# Editing a nanobody against an Entamoeba Myb-like protein

The target was a Myb-like domain-containing protein from Entamoeba invadens IP1.

Target sequence: MWTTTEQLVLIESIQYCRPQSISEWKYVSDVLIKTLCFDGPVDASKFTERECLDQFKSLEKMYEEKIPPQYPTLAAINFLLRRKRIEELDEAIFQSKQNLMKLQQIV

Starting nanobody, numbered sequentially: EVQLVESGGGLVQPGGSLRLSCAASGFTVGYRNLAWFRQAPGKEREGVSGIRARGGARYYADSVKGRFTISSDNAKNTVYLQMNSLRPEDTAVYYCARLLQIGGVALDDDFVMYWGKGTLVTVSS

Computed backbone of the complex, before any changes:
């Protein structure tokens, strides 16, 4: 299962590499792994060129009905994933504030 | 729901012509990369022709160049494959396909998002 952050890095890696053939998806995989490694060890078998291609197909299918037909697909998916990530972070901040309030009640 | 429904297949003599149609629903043909593939009995599926979104480039396999023409009718949301000068080796199930919206219109199975059901074309005496 890919996280929203991993999916965003995939989209940006595709935008950077602009692959034109299946062999060029190796470059997408390489860029993605290099980027994710800034946050710690990465399981390279999760992010092969085949896994990257399949994940992008899944994203295009997932967002099919939300993307206006005339809109560039990569840009639209990037926008929708960024919005999803913001919602995730807002929920995490909310949960952290609730946990802090509980700890303050104990002390 | 994305769907692709092919029609127009049949039996035709060598040298004859057929026109295949691919009716699309769930998306607008003019804004997507589309292709025709074919699979002969016992062989791997191969790309035949593709058309890029927004009136873009058209692609043909070397084996069909000059004989086959891909086109679209955005008002009918339909893609066509005009097949002329048909040969026995053109006998196959022909599939309409919608491709990824990035990269070139590579005639490669790996870039297919949605497949149609297929329509059989038989070229025989």
């Amino acid at each position: 299962m890919w996280t929203t952050t991993e999916q965003l890095v995939l989209i940006e890696s595709i935008q950077y590499c602009r692959p034109q053939s299946i062999s060029e998806w190796k470059y997408v995989s390489d860029v993605l792994i290099k980027t994710l490694c800034f946050d710690g060890p990465v399981d390279a078998s999760k992010f092969t060129e085949r896994e990257c291609l399949d994940q992008f197909k899944s994203l295009e299918k997932m967002y099919e009905e939300k993307i206006p037909p005339q809109y560039p697909t990569l840009a639209a998916i990037n926008f929708l994933l960024r919005r999803k990530r913001i919602e995730e972070l807002d929920e995490a901040i909310f949960q952290s504030k609730q946990n802090l309030m509980k700890l303050q009640q104990i002390v | 729901e994305v769907q692709l429904v092919e029609s127009g297949g049949g039996l035709v003599q060598p040298g004859g012509s057929l026109r295949l149609s691919c009716a699309a629903s769930g998306f607008t043909v003019g804004y997507r990369n589309l292709a025709w593939f074919r699979q002969a009995p016992g062989k791997e599926r191969e790309g035949v022709s593709g058309i890029r979104a927004r009136g873009g480039a058209r692609y043909y396999a070397d084996s069909v160049k000059g004989r086959f023409t891909i086109s679209s009718d955005n008002a009918k949301n339909t893609v066509y494959l005009q097949m002329n000068s048909l040969r026995p080796e053109d006998t196959a199930v022909y599939y309409c396909a919608r491709l990824l919206q990035i990269g070139g219109v590579a005639l490669d199975d790996d870039f297919v998002m949605y497949w149609g059901k297929g329509t059989l074309v038989t070229v025989s005496s």

All structures and outcomes here were computed, and none was measured.

## Mutant 1: Leu100Ile, Ile102Phe, Gly103Glu

In the nanobody's CDR3, Leu100 lay against target Phe56 and Lys57, Ile102 met target Trp25, Phe56 and Leu74, and Gly103 grazed target Pro19 and Gln20. Predicted affinity was essentially unchanged, so the starting design remained the parent. Ile100 kept leucine's partners, Phe102 traded Trp25 and Phe56 for Pro19, and Glu103 stayed peripheral.

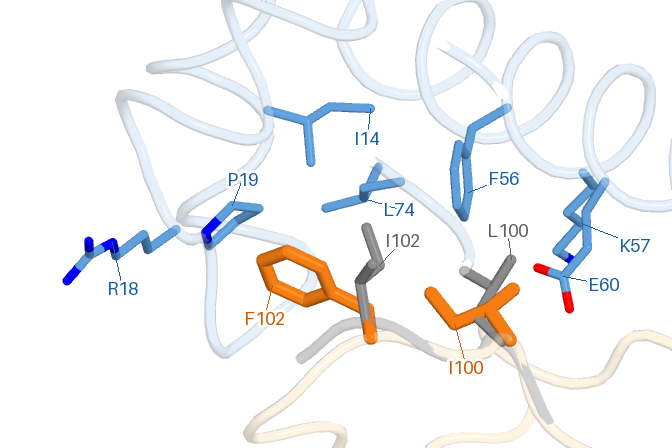
Leu100Ile and Ile102Phe near target Pro19, Phe56 and Leu74, with old side chains gray, new ones orange and target residues blue. In every panel, a dashed line is a polar contact in that particular model; the discussion ignores those that don't recur across predictions.

## Mutant 2: Met113Leu

CDR3 Met113 rested on target Lys57, Glu60 and Lys61, its backbone hydrogen-bonding to Lys61. Computed binding went up, and this became the parent. Leucine made the same contacts, so any explanation is tentative: its less flexible side chain may settle more easily against the lysines' hydrocarbon stems.

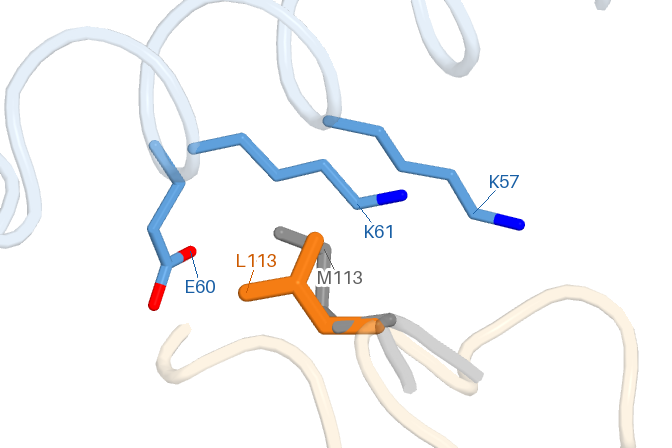
Met113Leu beside target Lys57, Glu60 and Lys61.

## Mutant 3: Arg32Tyr, Ile102Tyr, Gly104Arg

CDR1 Arg32 hydrogen-bonded to the backbone of target Pro69. In this parent, Ile102 touched target Ile14, Phe56 and Leu74, while Gly104 bonded backbone to backbone with target Gln20. The mutant performed about equally in silico and was set aside. Tyr102 added Pro19 contact and a bond from its backbone to target Glu60, but the Pro69 and Gln20 bonds disappeared, perhaps cancelling the gain.

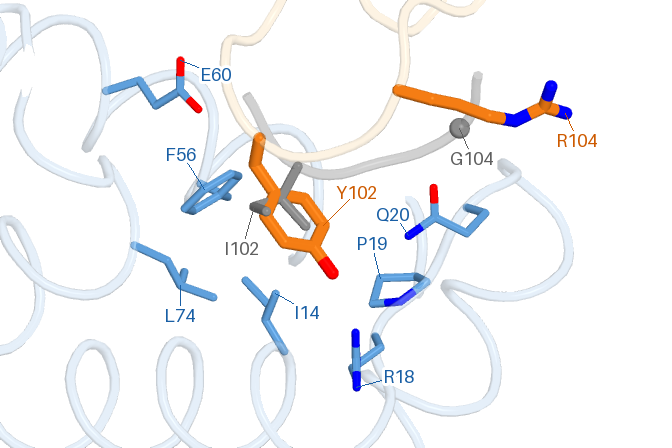
Ile102Tyr and Gly104Arg near target Pro19, Gln20, Phe56 and Glu60.

## Mutant 4: Leu100Phe

Leu100 sat against target Phe56 and Lys57. With phenylalanine, predicted affinity was far lower. The ring kept those partners and also reached target Trp25 and Leu53, so extra contact did not help. It may have crowded a patch already occupied by the nanobody's Phe111.

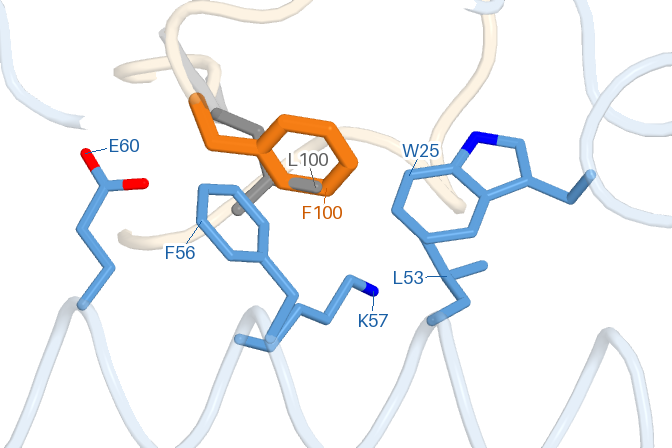
Leu100Phe among target Trp25, Leu53, Phe56 and Lys57.

## Mutant 5: Ile102Tyr, Gly104Arg, Val105Asn

Ile102 contacted target Ile14, Phe56 and Leu74, Gly104 bonded to target Gln20, and Val105 had no lasting partner. This combination outperformed the parent in silico and replaced it.

Tyr102 kept the hydrophobic contacts, added target Pro19, and hydrogen-bonded to Gln20 and the Pro19 backbone, while its own backbone bonded to target Glu60. Arg104 held Gln20 through its backbone, and Asn105 stayed free. Tyrosine plausibly suited a greasy patch with a polar rim, but no edit can take sole credit: mutant 3 shared the first two without improving.

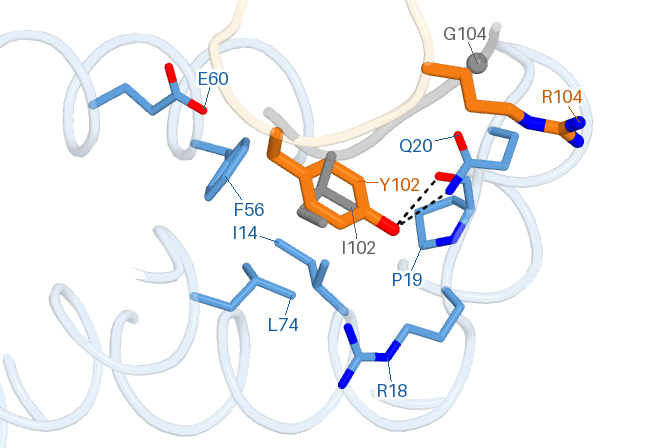
Ile102Tyr and Gly104Arg with target Ile14, Pro19, Gln20, Phe56, Glu60 and Leu74.

## Mutant 6: Leu100Ser

Leu100 now touched target Phe56, Lys57 and Glu60. Serine brought computed binding down. It hydrogen-bonded to Glu60 but gave up the nonpolar contact, and the nanobody's Tyr102 lost its hydrogen bonds. Leucine probably both filled this space and steadied the loop.

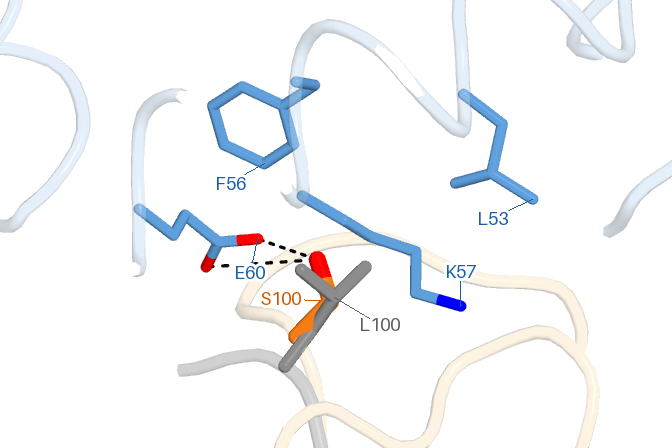
Leu100Ser facing target Phe56, Lys57 and Glu60.

## Mutant 7: Gly103Pro

Gly103 only brushed target Gln20. The proline mutant underperformed by a wide margin in silico. Pro103 pressed against Gln20, but neighboring Tyr102 lost target Phe56 and its bonds to target Pro19 and Glu60. Proline's constrained backbone likely distorted the loop.

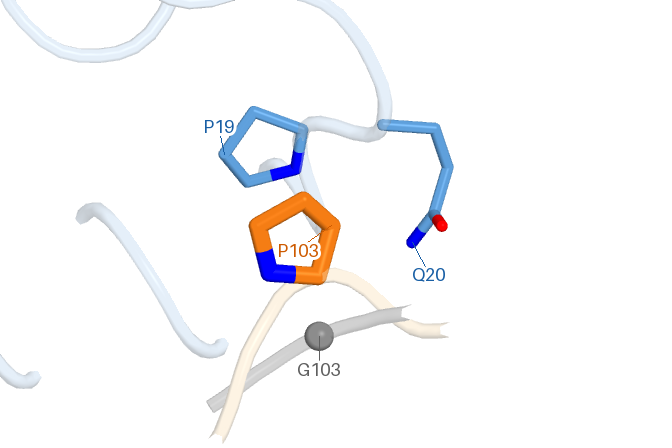
Gly103Pro next to target Pro19 and Gln20.

## Mutant 8: Leu100Ser, Gly103Pro, Phe111Tyr

Leu100 lay on target Phe56, Lys57 and Glu60, Gly103 skimmed target Gln20, and CDR3 Phe111 nestled against target Ser21, Trp25 and Leu53. Predicted affinity was lower. Ser100 bonded to Glu60, Pro103 met Gln20 and Ser21, and Tyr111 left Trp25 and bonded to the backbone of target Ile22. Tyr102 again lost its hydrogen bonds. The first two edits had each hurt alone, so the effect of Tyr111 remained unclear.

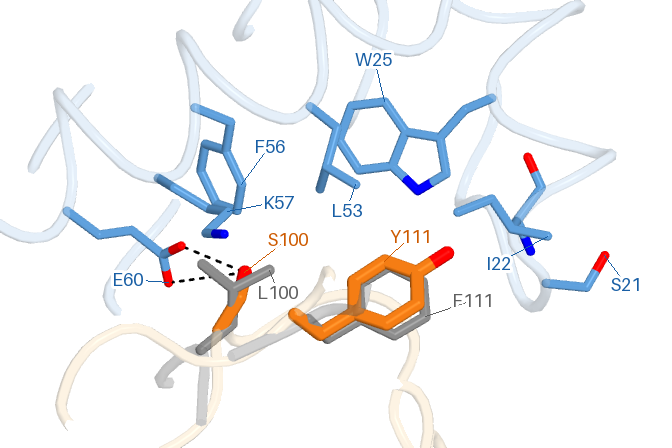
Phe111Tyr and Leu100Ser near target Ile22, Trp25, Leu53 and Glu60.

## Mutant 9: Gly55Arg

Gly55, in CDR2, had no persistent contact with the target. Computed binding held level, and the parent stayed. Arginine found no partner either, presumably because it lay outside the interface.

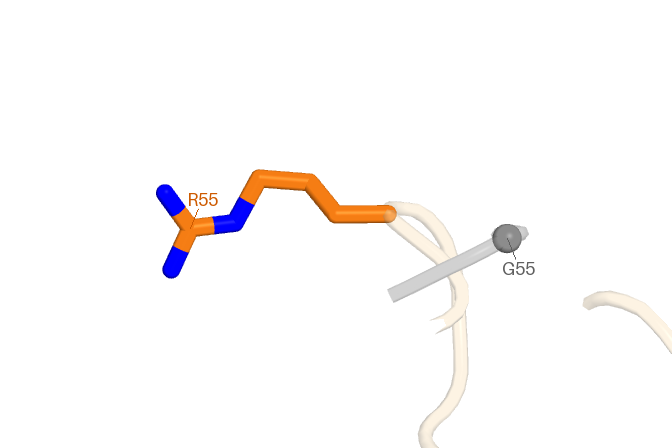
Gly55Arg, with the old nanobody overlaid on the new pose and no target residue close enough to draw.

## Mutant 10: Ala53Pro, Arg54Ser, Leu100Ser

In CDR2, Ala53 was clear of the target and Arg54 leaned on target Gln70, while CDR3 Leu100 covered target Phe56, Lys57 and Glu60. This mutant underperformed in silico. Neither new CDR2 residue engaged the target, Ser100 bonded to Glu60, and Tyr102's hydrogen bonds vanished. The resemblance to mutant 6 suggested that Leu100Ser could account for the decline.

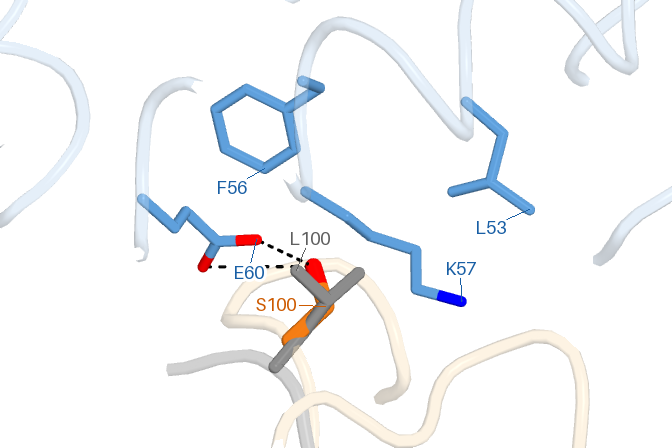
Leu100Ser alongside target Leu53, Phe56, Lys57 and Glu60.

## Mutant 11: Gly103Leu

The parent's Gly103 made only glancing contact with target Gln20. Leucine left predicted affinity about the same and was not kept. It rested on Gln20, while Leu100 lost target Lys57 and Glu60 and Tyr102 retained its bonds. The trouble with proline here therefore seemed to be backbone geometry more than size.

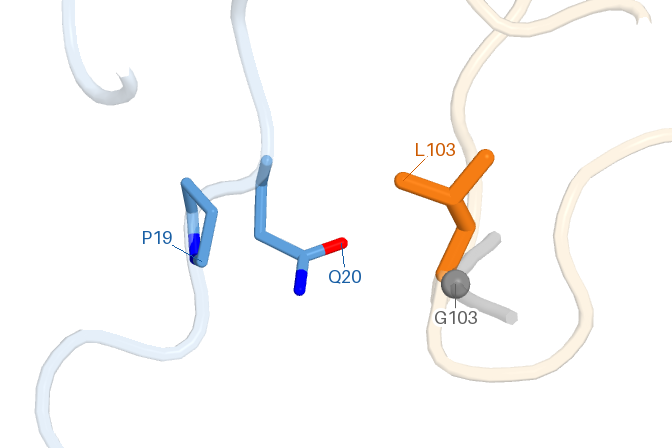
Gly103Leu beside target Pro19 and Gln20.

## Mutant 12: Arg98His

Arg98, at the base of CDR3, formed a salt bridge with target Glu64. Computed binding went down. Histidine still touched and hydrogen-bonded to Glu64, and the nanobody's Arg32 picked up a salt bridge to it, but Tyr102 lost its bond to target Gln20. A shorter, mostly neutral side chain was probably a poor substitute opposite this acid.

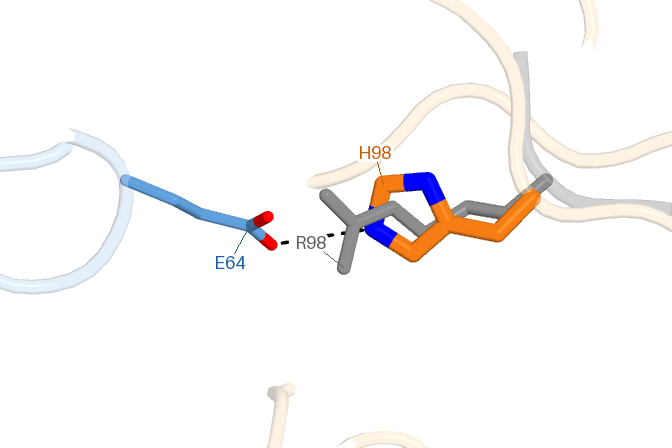
Arg98His opposite target Glu64.

## Mutant 13: Arg32Asn

CDR1 Arg32 now just grazed target Glu64. Predicted affinity was much lower with asparagine. Asn32 had no steady partner, and Tyr102's bond to target Gln20 disappeared. These small changes hardly explained the drop, and charge alone was doubtful because mutant 3 had tolerated tyrosine here in another background.

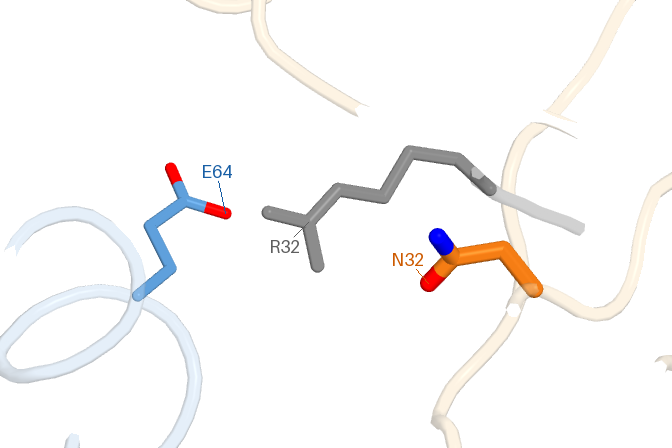
Arg32Asn near target Glu64.

## Mutant 14: Tyr31Val, Tyr102Phe, Leu113Glu

CDR1 Tyr31 touched target Pro69, Tyr102 combined hydrophobic contact with bonds to target Pro19, Gln20 and Glu60, and Leu113 lay along target Lys57 and Lys61. Computed binding fell sharply. The nanobody could not be placed reliably, so its new contacts were unknown. Shrinking residue 31, removing the hydroxyl at 102 and putting a charge at 113 could each have contributed.

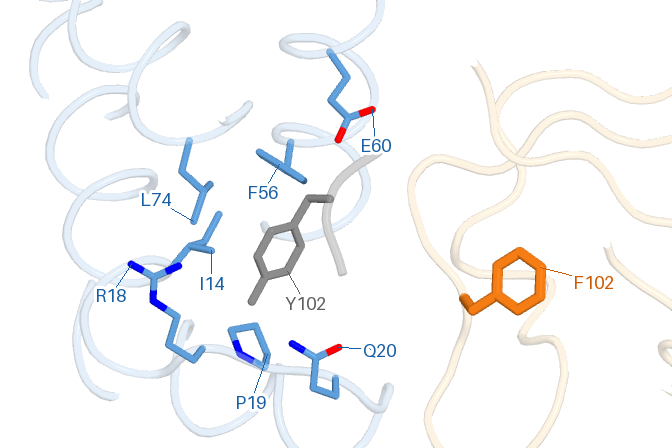
Tyr102Phe, overlaid on the parent's pose, near target Pro19, Gln20, Phe56 and Leu74.

## Mutant 15: Gly30Tyr

Gly30, in CDR1, did not engage the target. The mutant matched the parent in silico and was not adopted. Even tyrosine's large ring found nothing to hold, suggesting another position outside the interface.

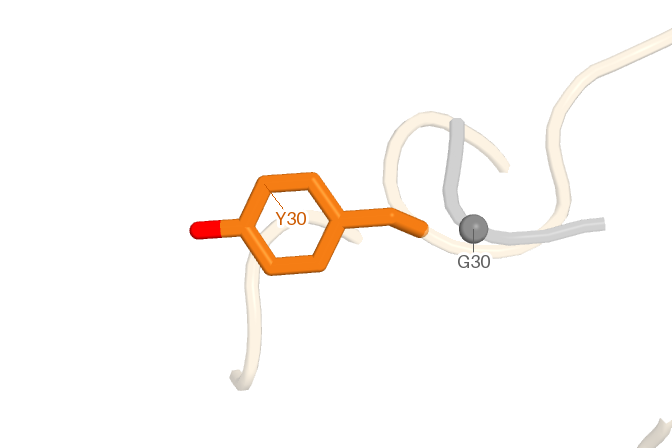
Gly30Tyr, with no target residue near enough to draw.

## Mutant 16: Arg104Asn

Arg104 hydrogen-bonded to target Gln20 through its backbone. Predicted affinity barely moved, and the parent was retained. Asparagine made the same bond, so arginine's charge appeared dispensable.

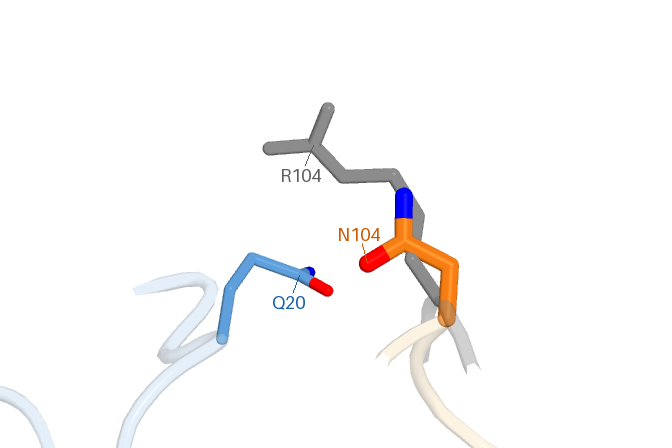
Arg104Asn beside target Gln20.

## Mutant 17: Arg104Tyr

This edit also replaced Arg104, whose backbone held target Gln20. Computed binding went down steeply. Tyr104 only skimmed target Pro19 and Gln20, losing that bond, and Tyr102 lost its bonds to both. Since glycine, arginine and asparagine could all make the backbone bond, the bulky ring may have displaced the loop.

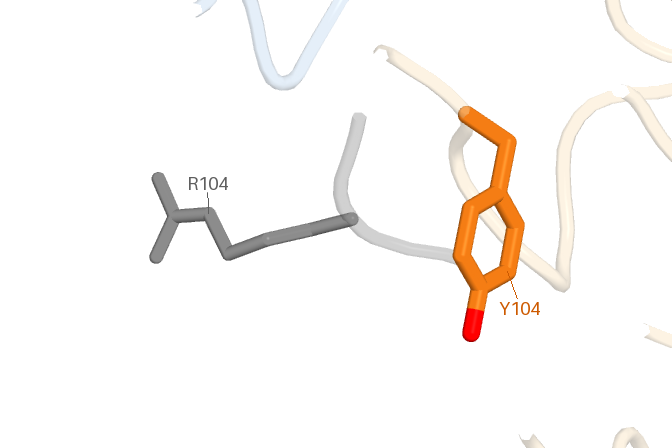
Arg104Tyr, with the old nanobody overlaid on the new pose and no target residue within drawing range.

## Mutant 18: Asp110Asn

CDR3 Asp110 formed a salt bridge with target Arg50, touched target Ile22 and bonded through its backbone to target Lys57. Predicted affinity was about the same, so the parent stood. Asparagine hydrogen-bonded to Arg50 and kept the other contacts, suggesting that a neutral polar group sufficed.

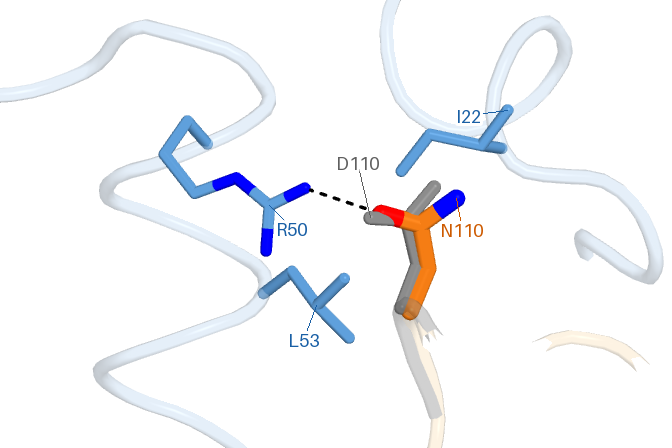
Asp110Asn near target Ile22, Arg50 and Leu53.

## What the predictions favor

The best design was mutant 5, carrying Met113Leu, Ile102Tyr, Gly104Arg and Val105Asn. It far outperformed the starting nanobody in silico, with a confidently modelled interface.

Final sequence: EVQLVESGGGLVQPGGSLRLSCAASGFTVGYRNLAWFRQAPGKEREGVSGIRARGGARYYADSVKGRFTISSDNAKNTVYLQMNSLRPEDTAVYYCARLLQYGRNALDDDFVLYWGKGTLVTVSS

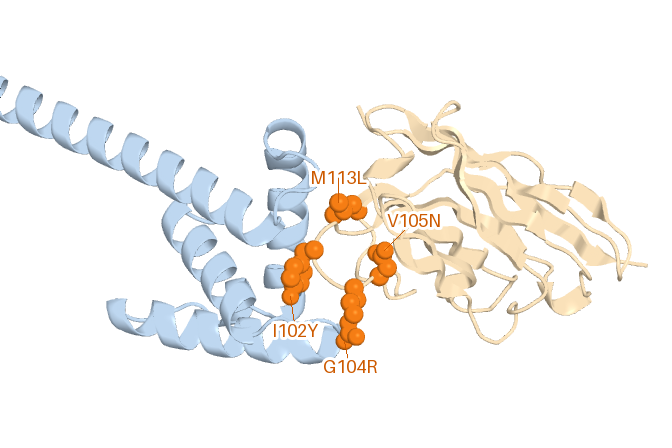
The final complex, with the target pale blue, the nanobody pale orange and the changed side chains as orange spheres.

CDR3 carried most of the interface. The predictions favored a medium aliphatic residue at 100 against target Phe56 and Lys57, leucine at 113 along target Lys57 and Lys61, and arginine at 98 opposite target Glu64. Tyr102, though never tested alone, joined the target's Ile14, Phe56 and Leu74 patch to the polar edge at Pro19 and Gln20. Phe111 covered target Trp25 and Leu53, position 110 accepted aspartate or asparagine facing target Arg50, and 104 suited residues that preserved its backbone bond to Gln20.

The predictions argued against serine or phenylalanine at 100, proline at 103, tyrosine at 104, histidine at 98 and asparagine at 32. Larger side chains at 30 and 55 gained nothing. Most mutants with lower predicted affinity had lost hydrogen bonds at Tyr102, so the modelling favored keeping that part of the loop undisturbed.